Client: How can a nanobody grip a surface that mixes oily side chains, charges and exposed backbone, where burying a polar group costs its bonds to water? My target is a GIY-YIG domain-containing protein from Scleractinia.

Target: MVSNICTRLLKKEWRLYELDRVPHLEGIYIIGITGRDKSDSYEETNVLYVGRTNDVHRRLGEHTRQNLKIDEFVKNQFEKNKGRDLRVKWIEEKNDDHTEKEYIDCIAKKLGYSPEYNIRR

Starting nanobody, numbered sequentially: QVQLVETGGGLVQPGGSLRLSCTASGFTAGILAMTWYRQAPGKQRELVAVIGLLAKYTNYTDSVRGRFTISRDNTKNMVYLQMNSLKPEDTAVYYCNVRGGSSWGQGTQVTVSS

Co-folded model of the target and the binder:
Amino acid sequence: MVSNICTRLLKKEWRLYELDRVPHLEGIYIIGITGRDKSDSYEETNVLYVGRTNDVHRRLGEHTRQNLKIDEFVKNQFEKNKGRDLRVKWIEEKNDDHTEKEYIDCIAKKLGYSPEYNIRR
Amino acid sequence: QVQLVETGGGLVQPGGSLRLSCTASGFTAGILAMTWYRQAPGKQRELVAVIGLLAKYTNYTDSVRGRFTISRDNTKNMVYLQMNSLKPEDTAVYYCNVRGGSSWGQGTQVTVSS
């Protein structure tokens, strides 16, 4: 297997984007969007964005009100469907263990695509 | 109910070009990362190309890299596959889907023959 630094994060269960259930912790989080076909019970969550922060609760809140490209997507999802297809997950980790770029690269290698809101173009 | 509609296939000579189109509807989150697959007679369906939601990420199976281009127009919920320099081994029914999707369209037949 390639690098394992992101394995613990990727194994976490996806959760709804519900700020009151998000702890105040230092760590790495990912934001995803779920598509599903109700008739076949299909569900797939695409990883959109990887972030590192000293406070996951605060940072996920900021994504609902600020103006990064990912923030505009998050706001649009809340406006259109109360965010019901947004997903998040996170792990606690001190800032000096691994960089955000190392996590992005690890995730892209394991998933076969890069988180597109982290791509600078 | 998810509906996937593939169009644009046909019969072409080697070296020719075709442009396939895919309309995807019925997903609760709109268009996700989308993939073109193909299936030749007697073979398993194989991945051809993938495009991310924002069209910033694309990737291709090795046998089509440099000849095929995946693209999308999210204002129309359309995904496309431009196929250039077609070869007889590209002959297959082509399908679009989300990764891991279990609902399939009818596909569109591409036949490359003299």

Consultant: The structures and outcomes here are computed predictions, plausible but unmeasured. Each nanobody mutant faces the reference, the best design so far.

Client: Do G to V at position 26 and V to A at 98 improve or spoil binding?

Consultant: They are predicted to spoil it. Binder G26 grazes target R36, and V98 rests against target Y42. The mutant has no reliable placement, so the cause is unclear.

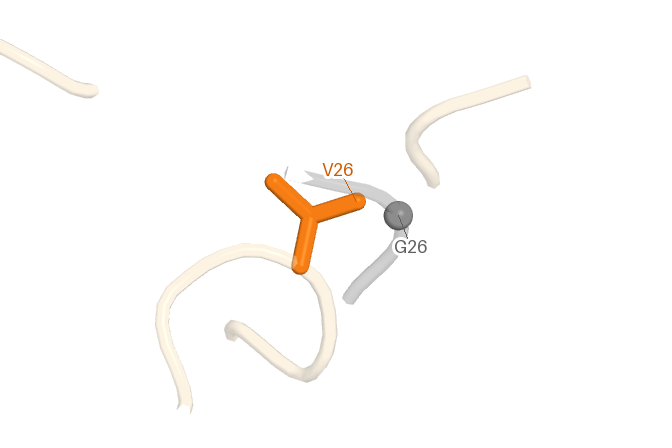
G to V at 26, overlaid on the reference pose, with old side chains gray, new ones orange and target residues blue when close enough to appear. Here and below, any dashes link polar atoms that lie close in one sampled model; the text counts only contacts that most of the models share.

Client: Does T to N at position 28, with A to V at 29 and A to P at 33, gain or lose affinity?

Consultant: It loses predicted affinity. The original CDR1 residues touch target R36 and I33 and hydrogen-bond to D85 and N46; where their replacements sit is uncertain.

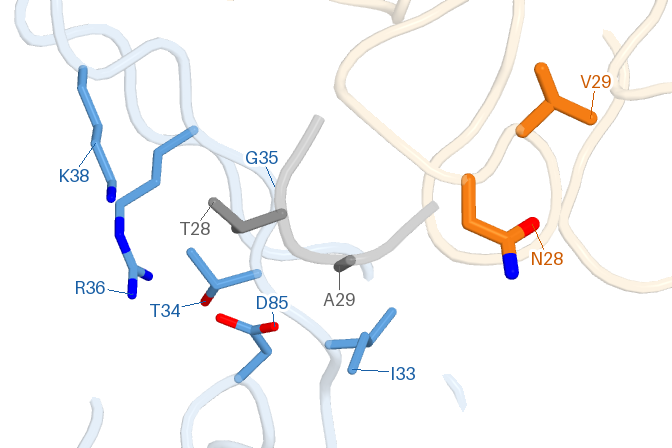
T to N at 28 and A to V at 29, overlaid near target I33, R36 and D85.

Client: With A to N at position 29 and I to F at 31, does the binder hold differently?

Consultant: Yes, its modelled hold improves, and both carry forward. Binder N29 trades contact with target I33 for hydrogen bonds to D85 and the T34 backbone. Position 31, previously unengaged, now meets target I33 and F73, plausibly burying oily surface.

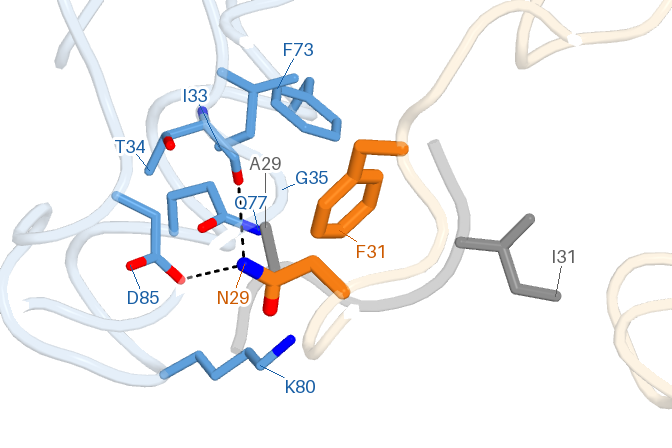
A to N at 29 and I to F at 31, beside target I33, T34, F73 and D85.

Client: Do F to N at position 31 and Y to D at 57 enhance affinity?

Consultant: No, predicted affinity is greatly diminished, without a dependable pose. Both rings disappear, including one lying along target G112 to S114, and aspartate may repel target E116.

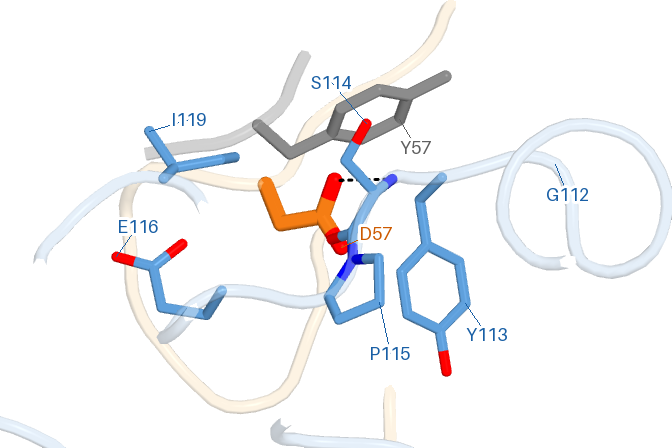
Y to D at 57, beside target Y113 and E116.

Client: Is the target bound less tightly after G to V at position 52 and R to H at 99?

Consultant: Yes, far less in the prediction, which finds no settled arrangement. The original residues only brush target E116, L111 and G112, so contacts don't explain it.

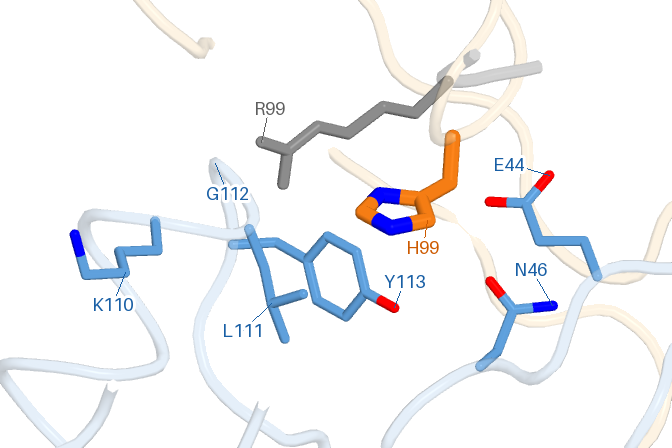
R to H at 99, beside target E44 and L111.

Client: Do L to F at position 32, A to P at 33 and G to S at 101 improve affinity?

Consultant: Yes, computed affinity improves, and all are kept. Binder F32 extends beyond target G35 to R36 and Y42, P33 adds target N46, and S101 skims Y42. Binder L53 also gains target L48. A closer overall fit may be responsible.

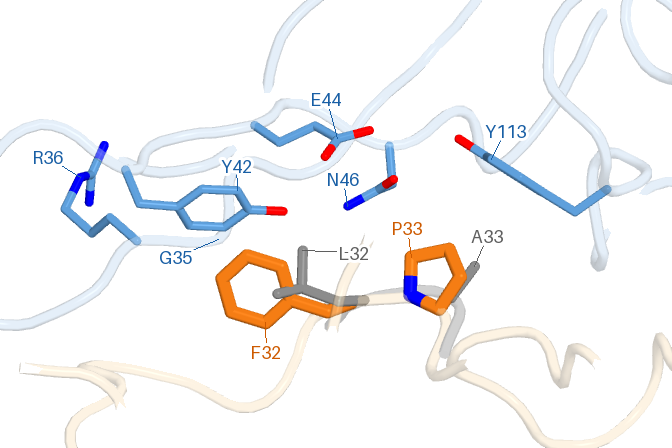
L to F at 32 and A to P at 33, beside target R36, Y42 and N46.

Client: Do F to L at position 31 and Y to L at 57 help or spoil binding?

Consultant: They badly spoil predicted binding, leaving the pose unresolved. Leucine stays oily but may not replace flat rings against target I33 and F73, or Y113 and S114.

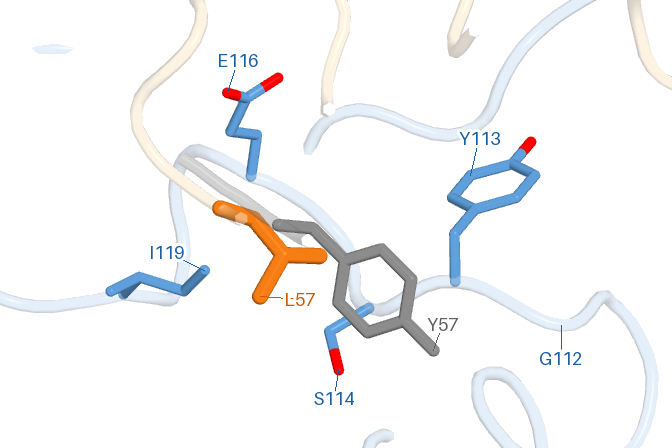
Y to L at 57, beside target Y113 and S114.

Client: Is affinity gained or lost with N to Y at position 29, Y to I at 57 and R to V at 99?

Consultant: A large loss is predicted, with no trustworthy placement. Binder N29's hydrogen bond to target T34 and Y57's ring contacts are at risk, and valine cannot reproduce R99's salt bridge to target E44.

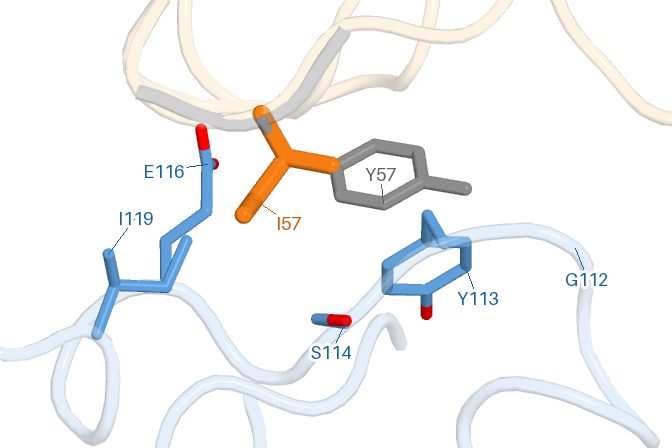
Y to I at 57, overlaid near target Y113 and E116.

Client: Do F to L at position 31 and L to R at 53 change the hold?

Consultant: Yes, the modelled hold is much weaker, and no clear pose emerges. The ring against target I33 and F73 goes, while a charge may be unwelcome beside oily target L48.

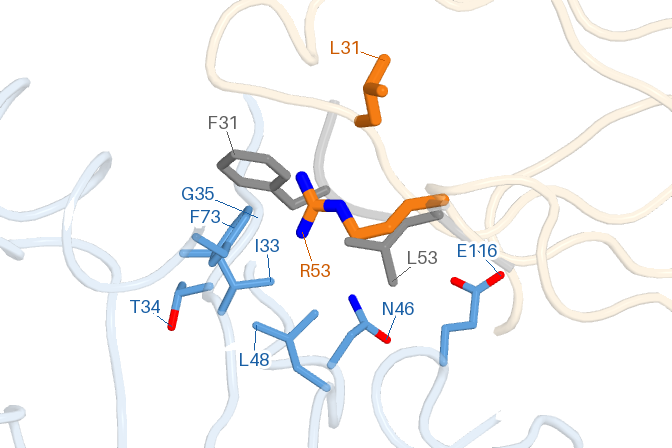
L to R at 53 and F to L at 31, overlaid near target I33, L48 and F73.

Client: Is affinity enhanced by N to T at position 29, P to L at 33 and R to D at 99?

Consultant: No, it is predicted to fall sharply, with the placement uncertain. Aspartate may repel target E44, and the CDR1 mutations could disturb contacts with target T34, N46 and Y113.

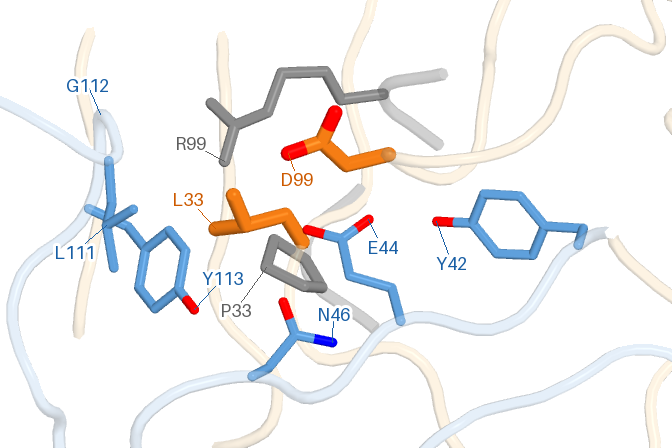
R to D at 99 and P to L at 33, overlaid near target E44, N46 and Y113.

Client: Is binding looser after L to F at position 54 and A to G at 55?

Consultant: No, it is predicted to tighten, making this the reference. In CDR2, F54 keeps target E116 and Y117 and adds L48 and F73, which probably suit its broader hydrophobic face. Binder G55 retains the backbone bond to E116, while L53 shifts from target L48 to N46.

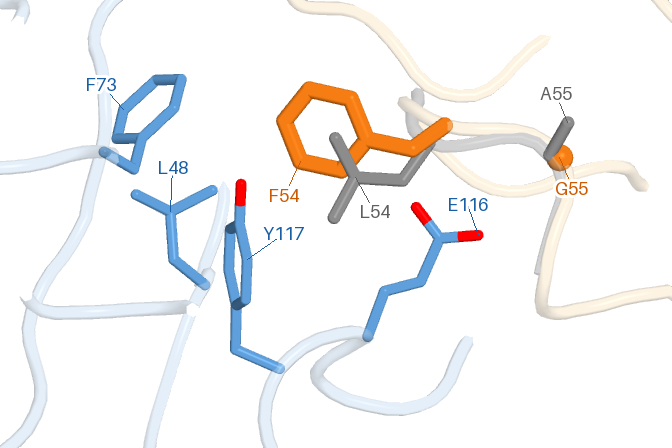
L to F at 54 and A to G at 55, beside target L48, F73 and E116.

Client: Does affinity improve with F to Y at position 31 and F to G at 54?

Consultant: No, expected affinity drops. Binder Y31 adds a hydrogen bond to target Q77, but position 54 loses its packing, and binder residues 53, 55 and 57 lose backbone bonds to target E116. Those losses apparently dominate.

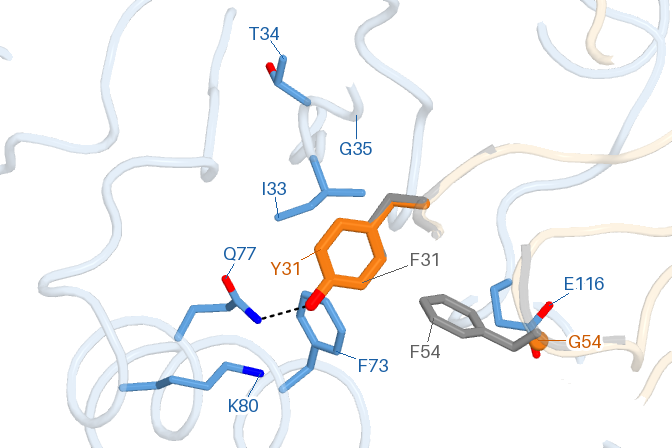
F to Y at 31 and F to G at 54, beside target F73, Q77 and E116.

Client: Do T to R at position 28 and K to V at 56 improve or spoil binding?

Consultant: They improve predicted binding, and both stay. Binder R28 forms a salt bridge with target D40. V56 keeps target E116 and exchanges R121 for I119 and R120; removing a positive charge near those arginines may help.

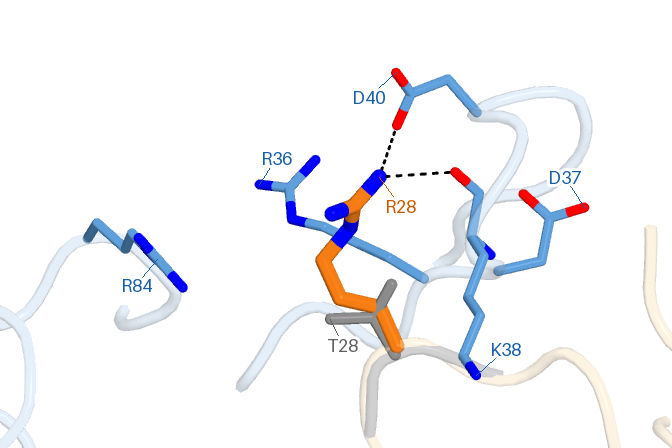
T to R at 28, beside target R36, K38 and D40.

Client: Does R to G at position 28, with N to A at 29 and V to L at 56, gain or lose affinity?

Consultant: It loses much of its computed affinity. The bridge to target D40 disappears, as do side-chain bonds to the target backbone at T34, R36 and K38, probably loosening CDR1. Binder L56 also loses target I119.

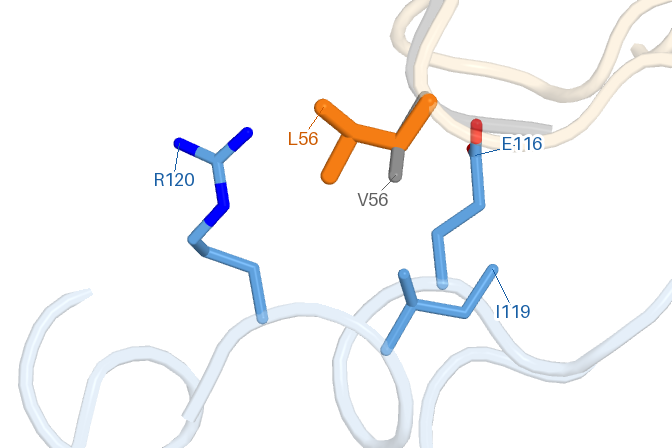
V to L at 56, beside target E116, I119 and R120.

Client: With R to K at position 28 and G to K at 55, is the hold different?

Consultant: Yes, it is predicted to be far weaker. Binder K28 still pairs with target D40 but loses K38. K55 keeps its backbone bond to target E116; that loop may prefer glycine's flexibility, though contacts don't establish this.

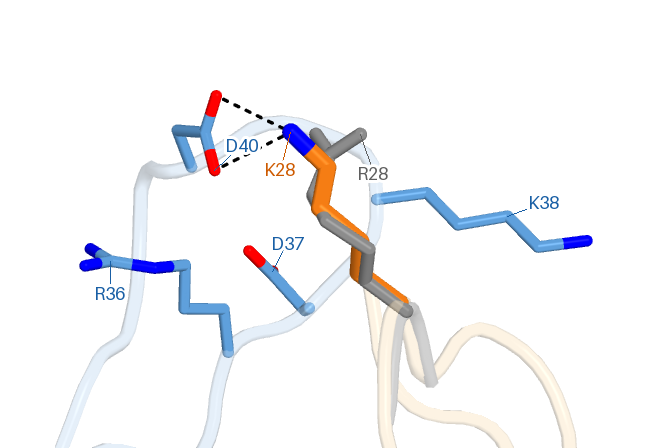
R to K at 28, beside target K38 and D40.

Client: Do P to A at position 33 and F to L at 54 improve affinity?

Consultant: No, modelled affinity drops steeply. Binder A33 loses target N46, and L54 loses target L48 and F73, suggesting that the smaller side chains fill the interface poorly.

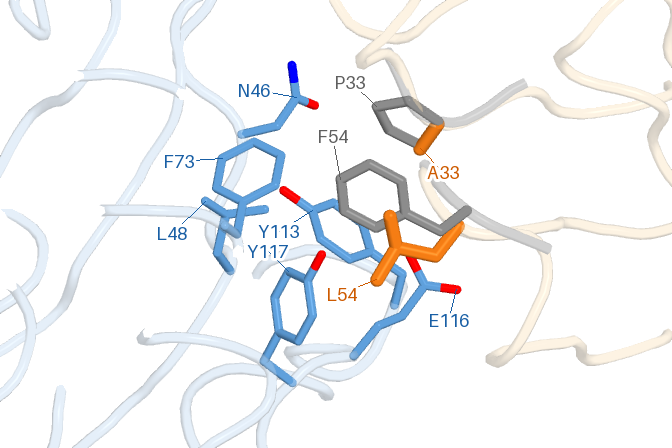
F to L at 54 and P to A at 33, beside target N46, L48 and F73.

Client: Which design comes out best, and what does this target want?

Consultant: The mutant carrying R28, N29, F31, F32, P33, F54, G55, V56 and S101, predicted to bind far better than the start: QVQLVETGGGLVQPGGSLRLSCTASGFRNGFFPMTWYRQAPGKQRELVAVIGLFGVYTNYTDSVRGRFTISRDNTKNMVYLQMNSLKPEDTAVYYCNVRGSSSWGQGTQVTVSS

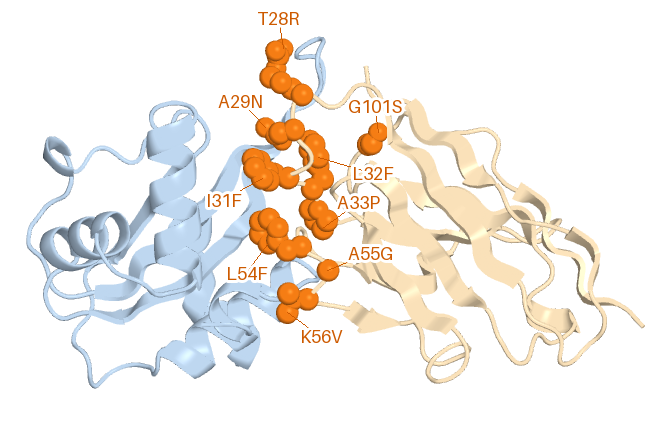
The final complex, target pale blue and binder pale orange, with mutated side chains as orange spheres.

Consultant: Mutations come in groups, so individual preferences are inferences. In CDR1, the predictions favor arginine at 28 for target D40 and K38, asparagine at 29 for exposed backbone, phenylalanines at 31 and 32 for target I33, F73 and Y42, and proline at 33 against target N46 and Y113.

In CDR2, they favor backbone bonds from positions 53 through 57 to target E116, with leucine at 53, aromatic rings at 54 and 57, glycine at 55 and valine at 56. In CDR3, they favor keeping V98 and R99 against target Y42 and L111. They disfavor mutants that replace the rings at 31, 54 or 57, even with leucine, put charges at 53, 55 or 57, or give up the arginines at 28 or 99.